# Side-chain swaps in a minibinder against an RsaL-like helix-turn-helix protein

The target was an RsaL-like HTH domain-containing protein from Betaproteobacteria, and the sequence used may represent a single domain of it. The site was largely helical, with adjoining loops, and combined leucine, isoleucine, valine and proline side chains with several arginines and lysines.

Target sequence: MNKPKYFIESGEAAKLLRSKLGMNQADFWSRISVTQSGGSRYESGRNLPKPVRLLLHLAYAPEKQAMAMLKFLRQSESD

Starting minibinder, 89 residues: PTIPEYEAMLASIWAQLLELAQPAIAHEDRIDELDQEEKANGGKATPAIKAERAENKKKIAEILKPMIKLIRKMYDLLEGMEAEKKRQS

Predicted structure:
Amino acid sequence: MNKPKYFIESGEAAKLLRSKLGMNQADFWSRISVTQSGGSRYESGRNLPKPVRLLLHLAYAPEKQAMAMLKFLRQSESD
Amino acid sequence: PTIPEYEAMLASIWAQLLELAQPAIAHEDRIDELDQEEKANGGKATPAIKAERAENKKKIAEILKPMIKLIRKMYDLLEGMEAEKKRQS
């Protein structure tokens, strides 16, 4: 099973999505318990850690993409 | 379970995932800091840098296991809730 792509792979991509949604940094990042200052650093070029990319995917990806990632991770944990 | 019961269980799992992710993010942030220290040291990792990097990686691995179990539960609950919604329609 091929690993689904993360919906958001960089802080710049997160900034673009946030702008599309009309959300300020605090509202956008607090949904995954990242502080406004932490989110600002990601949007400015700091590397997105894998846990952050996963949480953004689960929180913001279209339902089918979110479910595909969950299904992949469930099946990858075979033991 | 009813749809509201599924939603409550999913909210609980989401909260637990968020709690576990915070220390994992902090450990990855610390590894990034150590990588910068190594770069500033001419690309040379001291024994202290190597030891601390290894400890942070170990902590991440320990956190990742329960996070994956929560993700498996989340998937199962979402499938169950979808089936229940379909049965009720």
């Amino acid at each position: 099973m091929n690993k689904p792509k993360y919906f958001i792979e960089s802080g710049e991509a997160a900034k673009l999505l946030r702008s599309k949604l009309g959300m300020n940094q605090a509202d956008f990042w607090s949904r995954i318990s990242v502080t406004q200052s932490g989110g600002s650093r990601y949007e400015s070029g700091r590397n997105l850690p894998k846990p952050v990319r996963l949480l953004l995917h689960l929180a913001y990806a279209p339902e089918k993409q979110a479910m595909a990632m969950l299904k992949f991770l469930r099946q990858s944990e075979s033991d | 379970p009813t749809i509201p019961e599924y939603e409550a269980m999913l909210a609980s799992i989401w909260a637990q995932l968020l709690e576990l992710a915070q220390p994992a993010i902090a450990h990855e942030d610390r590894i990034d800091e150590l990588d910068q220290e190594e770069k500033a040291n001419g690309g040379k990792a001291t024994p202290a840098i190597k030891a601390e990097r290894a400890e942070n990686k170990k902590k991440i691995a320990e956190i990742l296991k329960p996070m994956i179990k929560l993700i498996r539960k989340m998937y199962d609950l979402l499938e169950g809730m979808e089936a229940e919604k379909k049965r009720q329609s």

All structures and changes in binding described here were predicted by computation, and none was measured. Each mutant was built from the best design so far, called the reference, and compared with it. The first reference was the starting design, which could not be placed on the target with confidence.

## Q22T

Q22, in binder helix 1, had no assignable contacts and was swapped for the shorter, branched threonine. Against the reference, Q22T was predicted to bind more weakly. The mutant also lacked a reliable pose, so no contact explained the decline.

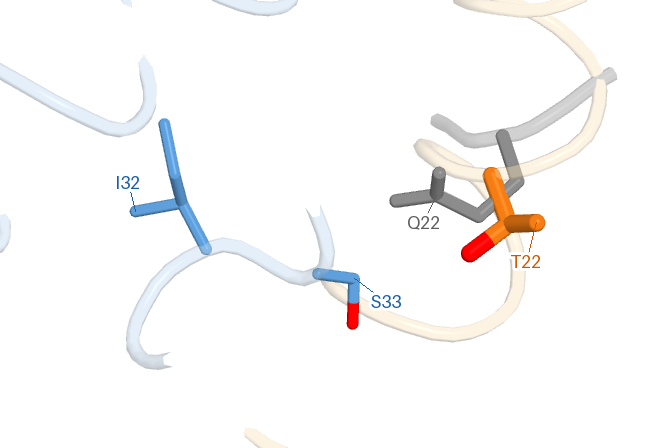
The Q22T swap, with the old side chain in gray, the new one in orange and target I32 and S33 in blue. Throughout, dashed lines are the polar contacts of just the one model drawn; a bond that most other predictions lack is treated as absent in the text.

## Q22V

The same glutamine was swapped for valine, which resembles threonine in shape but is nonpolar. When we introduced Q22V, we saw looser predicted binding. The placement remained uncertain, although the two results suggested that a short, β-branched residue was a poor substitute for glutamine here.

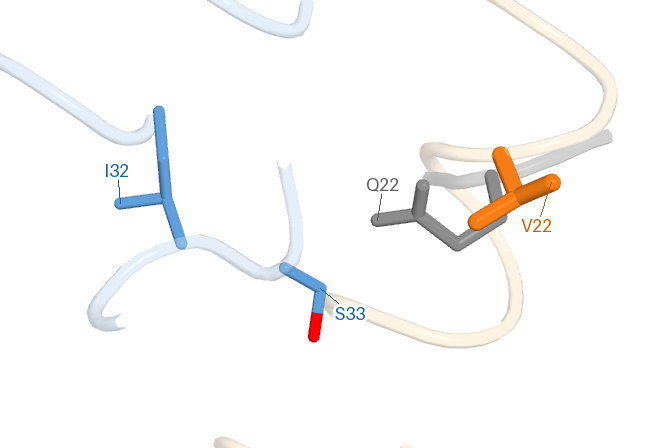
The Q22V swap beside target I32 and S33.

## Y75Q

Y75, in binder helix 2 and likewise without defined partners, was swapped for glutamine. Y75Q likely made the design a looser binder than the reference. No dependable complex emerged, so the loss of a broad aromatic packing surface was only a possible cause.

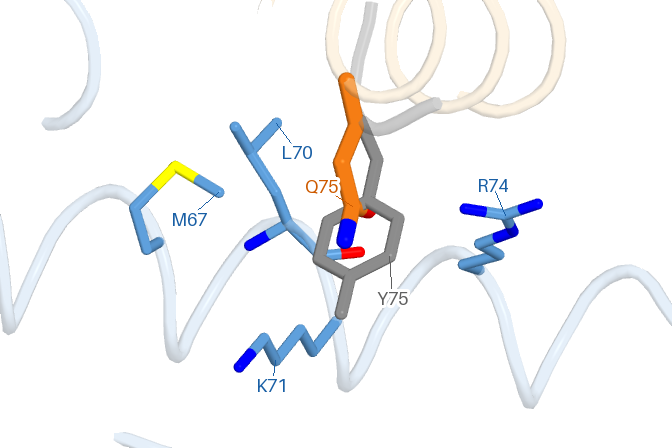
The Y75Q swap with target M67, L70, K71 and R74.

## I71R

I71, another helix 2 residue whose contacts were unresolved, was swapped for arginine. In the I71R mutant, the modelled interaction with the target was weakened. The pose was again unsettled, but a long cationic side chain may have been ill suited to a site rich in hydrophobic and basic residues.

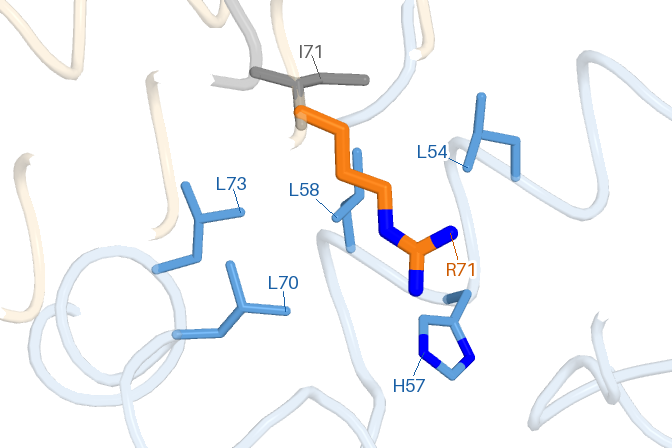
The I71R swap with target L54, H57, L58, L70 and L73.

## A24E and D76F

Binder A24 in helix 1 became glutamate, and D76 in helix 2 became phenylalanine; neither had established contacts. Versus the reference, the pair was computed to be weaker. Without a trustworthy pose, the effect of adding a charge on one helix could not be separated from that of removing one on the other. The starting design remained the reference.

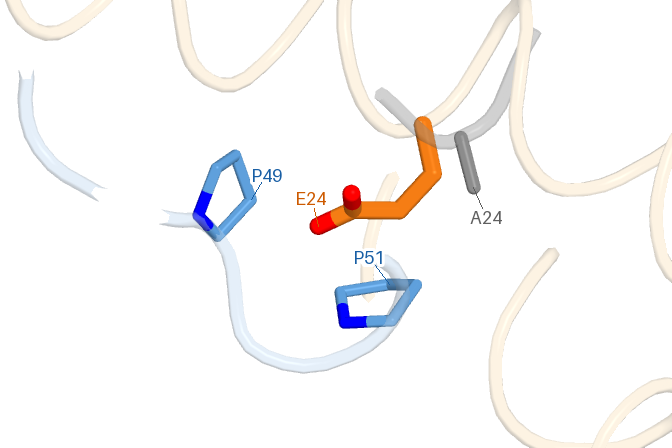
The A24E swap near target P49 and P51.

## E28D

E28, in binder helix 1 and with no assignable partner, was swapped for aspartate, which keeps the charge but is one methylene shorter. On introducing E28D, we saw far tighter predicted binding, and this mutant became the reference.

The binder now adopted a well-defined pose. Its D28 formed a salt bridge and a backbone hydrogen bond with target R46 and rested against target P49. Since the charge was unchanged, the gain probably came from geometry, with aspartate fitting this target loop better than the more flexible glutamate.

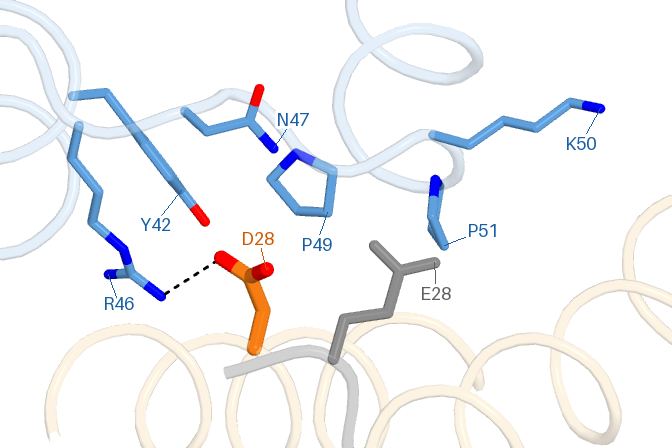
The E28D swap with target Y42, R46, N47, P49, K50 and P51.

## L18H and I68F

Binder L18, which lay against target I32, S33 and L55 from helix 1, became histidine. I68 in helix 2, which had no persistent contact, became phenylalanine. Together the swaps likely made a far looser binder than the reference, and the defined pose was lost. A polar ring at a largely hydrophobic contact may have been responsible, as may the added bulk at position 68.

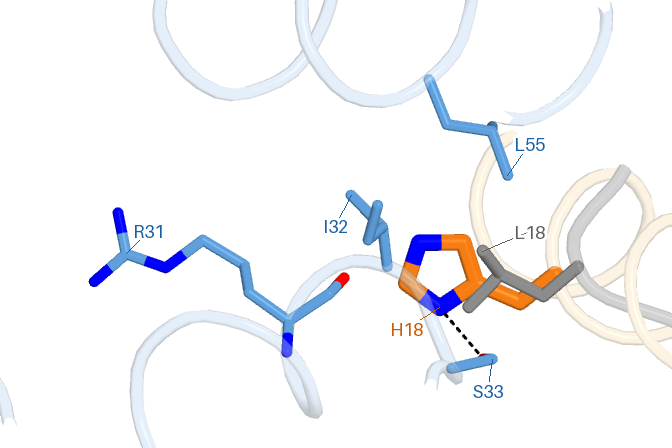
The L18H swap with target R31, I32, S33 and L55.

## L17F and L18K

In binder helix 1, L17, which only grazed target L55 and L58, became phenylalanine, while L18, against target I32, S33 and L55, became lysine. In this mutant, the predicted interaction was greatly weakened, and the binder could no longer be placed reliably. Crowding by the ring, a charge beside nonpolar residues, or both could have disturbed the packing.

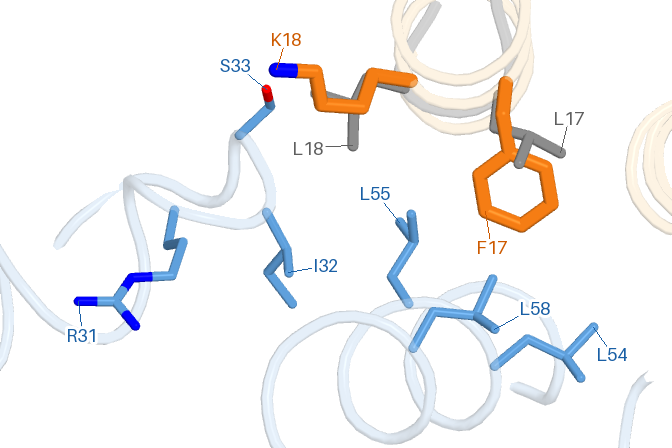
The L17F and L18K swaps with target R31, I32, S33, L54, L55 and L58.

## E79Q

E79, in binder helix 2, made no lasting contact with the target and was swapped for its neutral amide counterpart. Compared with the reference, E79Q was predicted to be stronger, and it was carried forward with E28D. Q79 only brushed target M67, too little to explain the gain. Removing a charge near that nonpolar side chain may have helped.

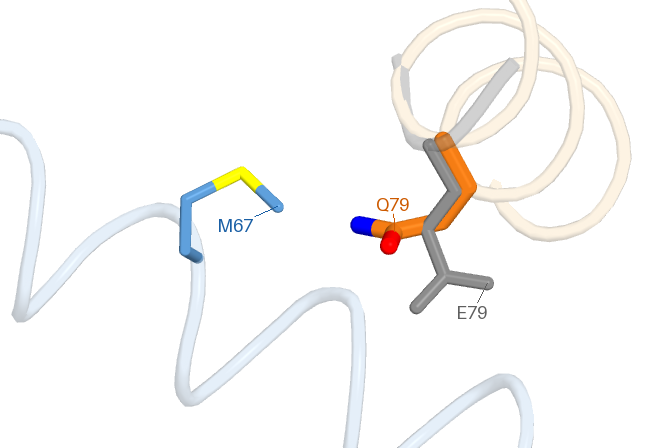
The E79Q swap beside target M67.

## A21L and I71L

Binder A21 in helix 1 scarcely reached target L55, whereas I71 in helix 2 sat against target L54, L58, L70 and L73. When we introduced leucine at both positions, we saw tighter computed binding, and both swaps entered the reference.

L21 nestled among target I32, P51, V52 and L55, while L71 retained only target L70 and L73. Elsewhere, binder L17 settled onto target L55 as L18 left it, and binder L78 met target M67. Better filling of the hydrophobic patch by L21 was a plausible explanation, although neither swap was tested alone.

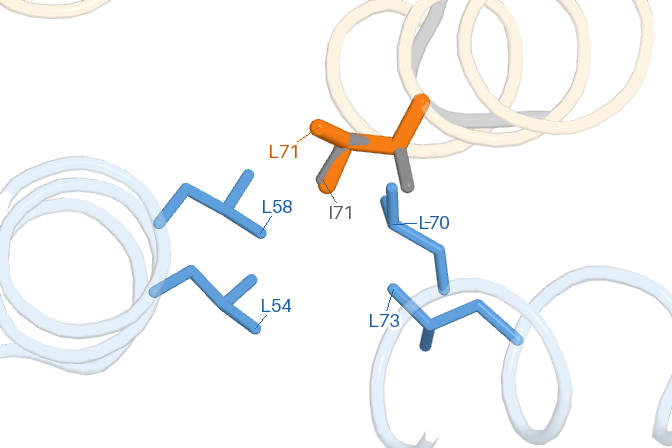
The I71L swap with target L54, L58, L70 and L73.

## D28Y

Binder D28, salt-bridged to target R46 and in contact with target P49, was swapped for tyrosine. D28Y likely left the binder neither tighter nor looser than the reference, and it was not kept.

Y28 gave up the salt bridge and lay against target P49 and P51. Binder A24 and I60 lost contact with target P51, as did binder D32 with target R46. Packing of the ring against the prolines may have offset these losses, suggesting that a charge at position 28 was dispensable in this background.

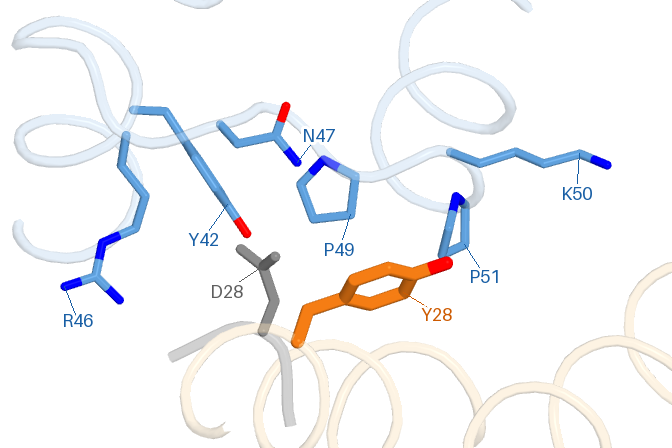
The D28Y swap with target Y42, R46, N47, P49, K50 and P51.

## L18G and L71A

Binder L18, now touching target I32 and S33, became glycine, and L71, touching target L70 and L73, became alanine. In this mutant, the modelled interaction was roughly preserved, and the reference stood.

G18 only skimmed target S33, A71 made faint contact with its former partners, and binder L21 lost target I32. However, binder W14 gained a hydrogen bond to the backbone of target R31, and binder I68 and R72 closed onto target L73. Neighbouring residues thus appeared to compensate for the missing bulk.

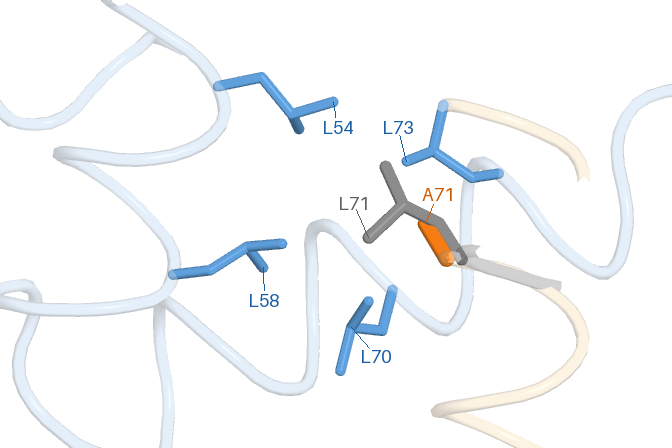
The L71A swap with target L54, L58, L70 and L73.

## M67I

The binder's own M67, in helix 2, contacted target P51 and L55 and was swapped for isoleucine. Against the reference, M67I was predicted to be about equivalent, and it was not adopted. I67 kept target P51 but no longer reached L55, perhaps at little cost because helix 1 also covered that leucine.

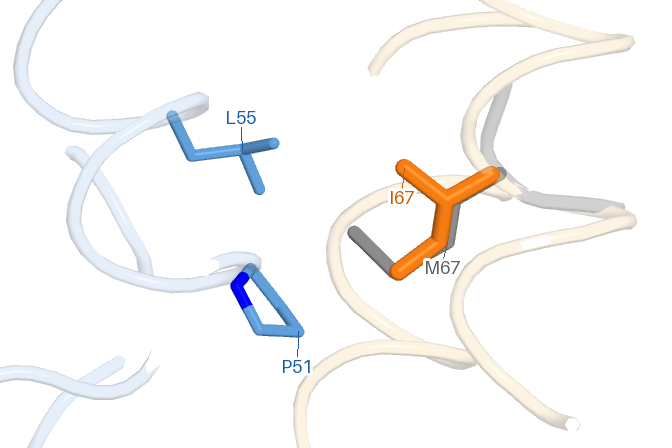
The binder's M67I swap with target P51 and L55.

## L18K and D32E

In binder helix 1, L18, against target I32 and S33, became lysine, and D32, against target R46, became glutamate. With both introduced, we saw essentially steady predicted binding, and the reference was unchanged.

Both new residues kept their predecessors' contacts. Lysine can pack through its methylene groups while leaving its charge in solvent, which may explain the tolerance. The earlier large loss with L17F and L18K may therefore have depended on L17F, or on a background that still lacked L21.

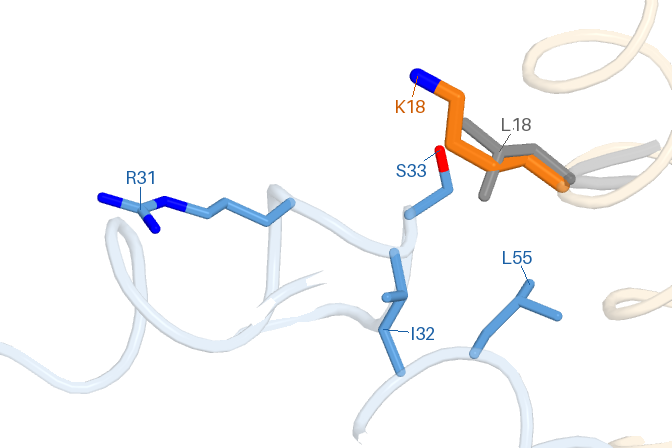
The L18K swap with target R31, I32, S33 and L55.

## I25F

I25, in binder helix 1, rested on target V52 and was swapped for phenylalanine. I25F likely made the design a looser binder than the reference, and it was set aside.

F25 reached target S33 and V34 as well as V52. Binder D28 gained a hydrogen bond to target Y42, binder D32 a salt bridge to target R41, and binder M67 a contact with target L54. Yet binder L21 lost target I32 and V52, and Q22 lost its hydrogen bond to the backbone of target S33. The ring seemed to displace interactions worth more than those it added.

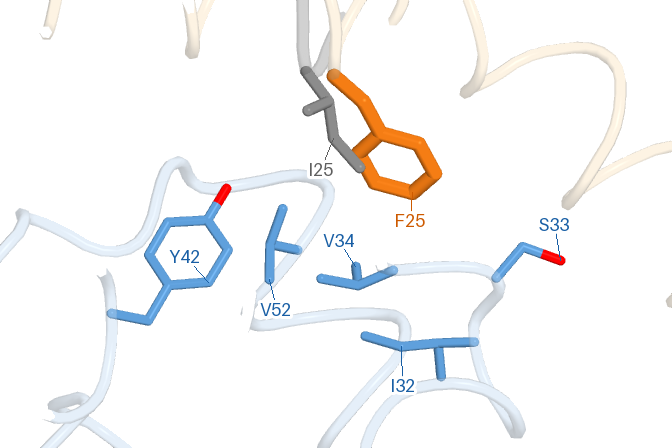
The I25F swap with target I32, S33, V34, Y42 and V52.

## E37M and L71A

Binder E37 in helix 1, which had no stable target partner, became methionine, and L71, against target L70 and L73, became alanine. In this mutant, the computed interaction was approximately preserved, and neither swap was retained. M37 stayed out of the interface, and A71 touched the two target leucines only lightly, again suggesting that bulk at position 71 contributed little.

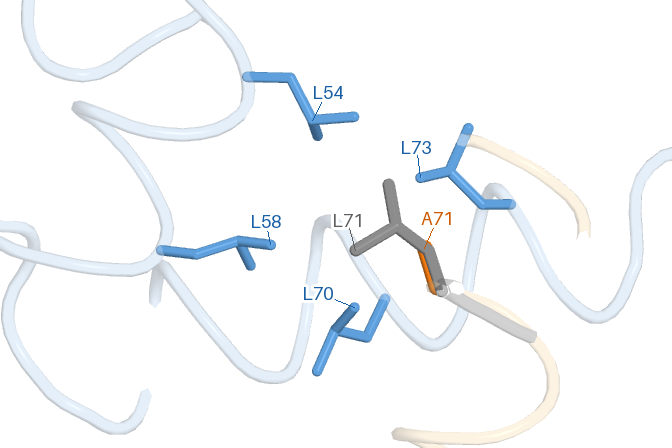
The L71A swap beside target L54, L58, L70 and L73.

## D32Y and L71A

Binder D32, which contacted target R46, became tyrosine, together with the same truncation of L71 opposite target L70 and L73. Versus the reference, predicted binding was about equivalent, so the reference was kept.

Y32 still leaned on target R46, although binder D29 lost its salt bridge to target R41. A71 made only glancing contacts, while binder I68 and R72 gained packing against target L73. These gains and losses may have balanced.

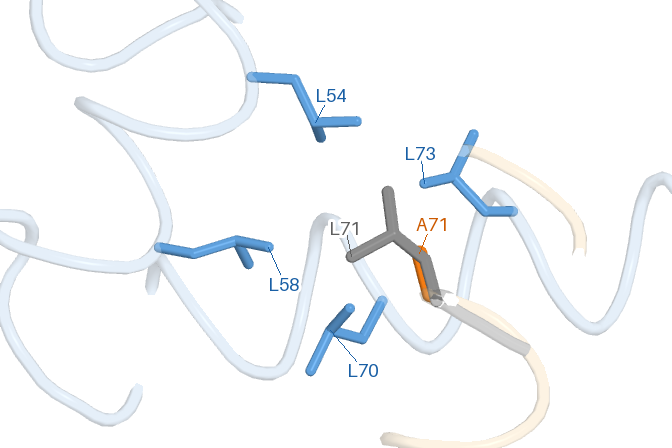
The L71A swap shown with target L54, L58, L70 and L73.

## P66E

P66, in binder helix 2, had no sustained contact with the target and was swapped for glutamate. When we introduced P66E, predicted binding held about steady, and the swap was not carried forward. E66 also made no regular contact. Replacing a proline can stabilise a helix, but no benefit was evident at this interface.

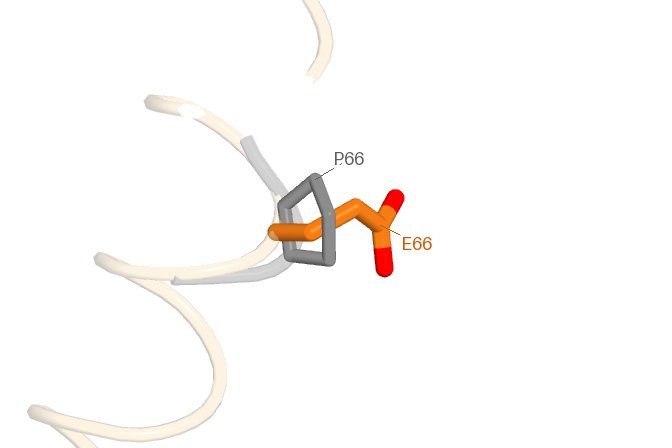
The P66E swap, with no target residue close enough to be drawn.

## The design with A21L, E28D, I71L and E79Q

The best design overall carried A21L, E28D, I71L and E79Q. It had a confidently modelled interface and was predicted to bind far more strongly than the starting design.

Final sequence: PTIPEYEAMLASIWAQLLELLQPAIAHDDRIDELDQEEKANGGKATPAIKAERAENKKKIAEILKPMIKLLRKMYDLLQGMEAEKKRQS

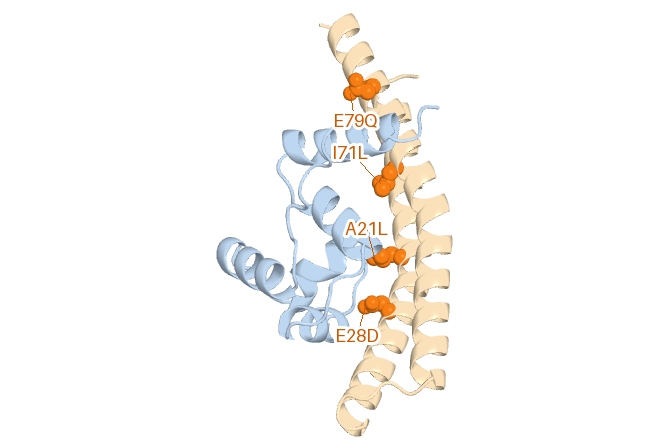
The whole final complex, with the target in pale blue, the binder in pale orange and the side chains that differ from the start as orange spheres.

## What the predictions favored

The predictions favored a hydrophobic face on binder helix 1, where W14, L17, L18, L21, A24 and I25 covered the target surface around I32, P51, V52 and L55. Binder I60, L64 and M67 joined them at target P51. Leucine was favored at position 21, though only tested alongside I71L, and isoleucine was preferred to phenylalanine at 25.

Polar contacts bordered this face. Binder Q22 hydrogen-bonded to the backbone of target S33, D28 paired with target R46, and D29 with target R41 and R46. Aspartate in place of glutamate at 28 gave the largest predicted gain, although tyrosine later served about as well.

Further along helix 2, binder L71, M74, Y75 and L78 supplied nonpolar packing around target M67, L70 and L73. Binder R72 hydrogen-bonded to the backbone of target L73, and D76 formed a salt bridge with target R74. Glutamine was preferred to glutamate at binder position 79.

Once the interface was established, binder positions 18, 32, 37, 66 and 67 tolerated the swaps tried, and 71 tolerated alanine. The predictions argued against short β-branched residues at 22, phenylalanine at 25, arginine at 71 and glutamine at 75. They also disfavored A24E with D76F and, strongly, L18H with I68F and L17F with L18K, although in each case the evidence applied only to the pair.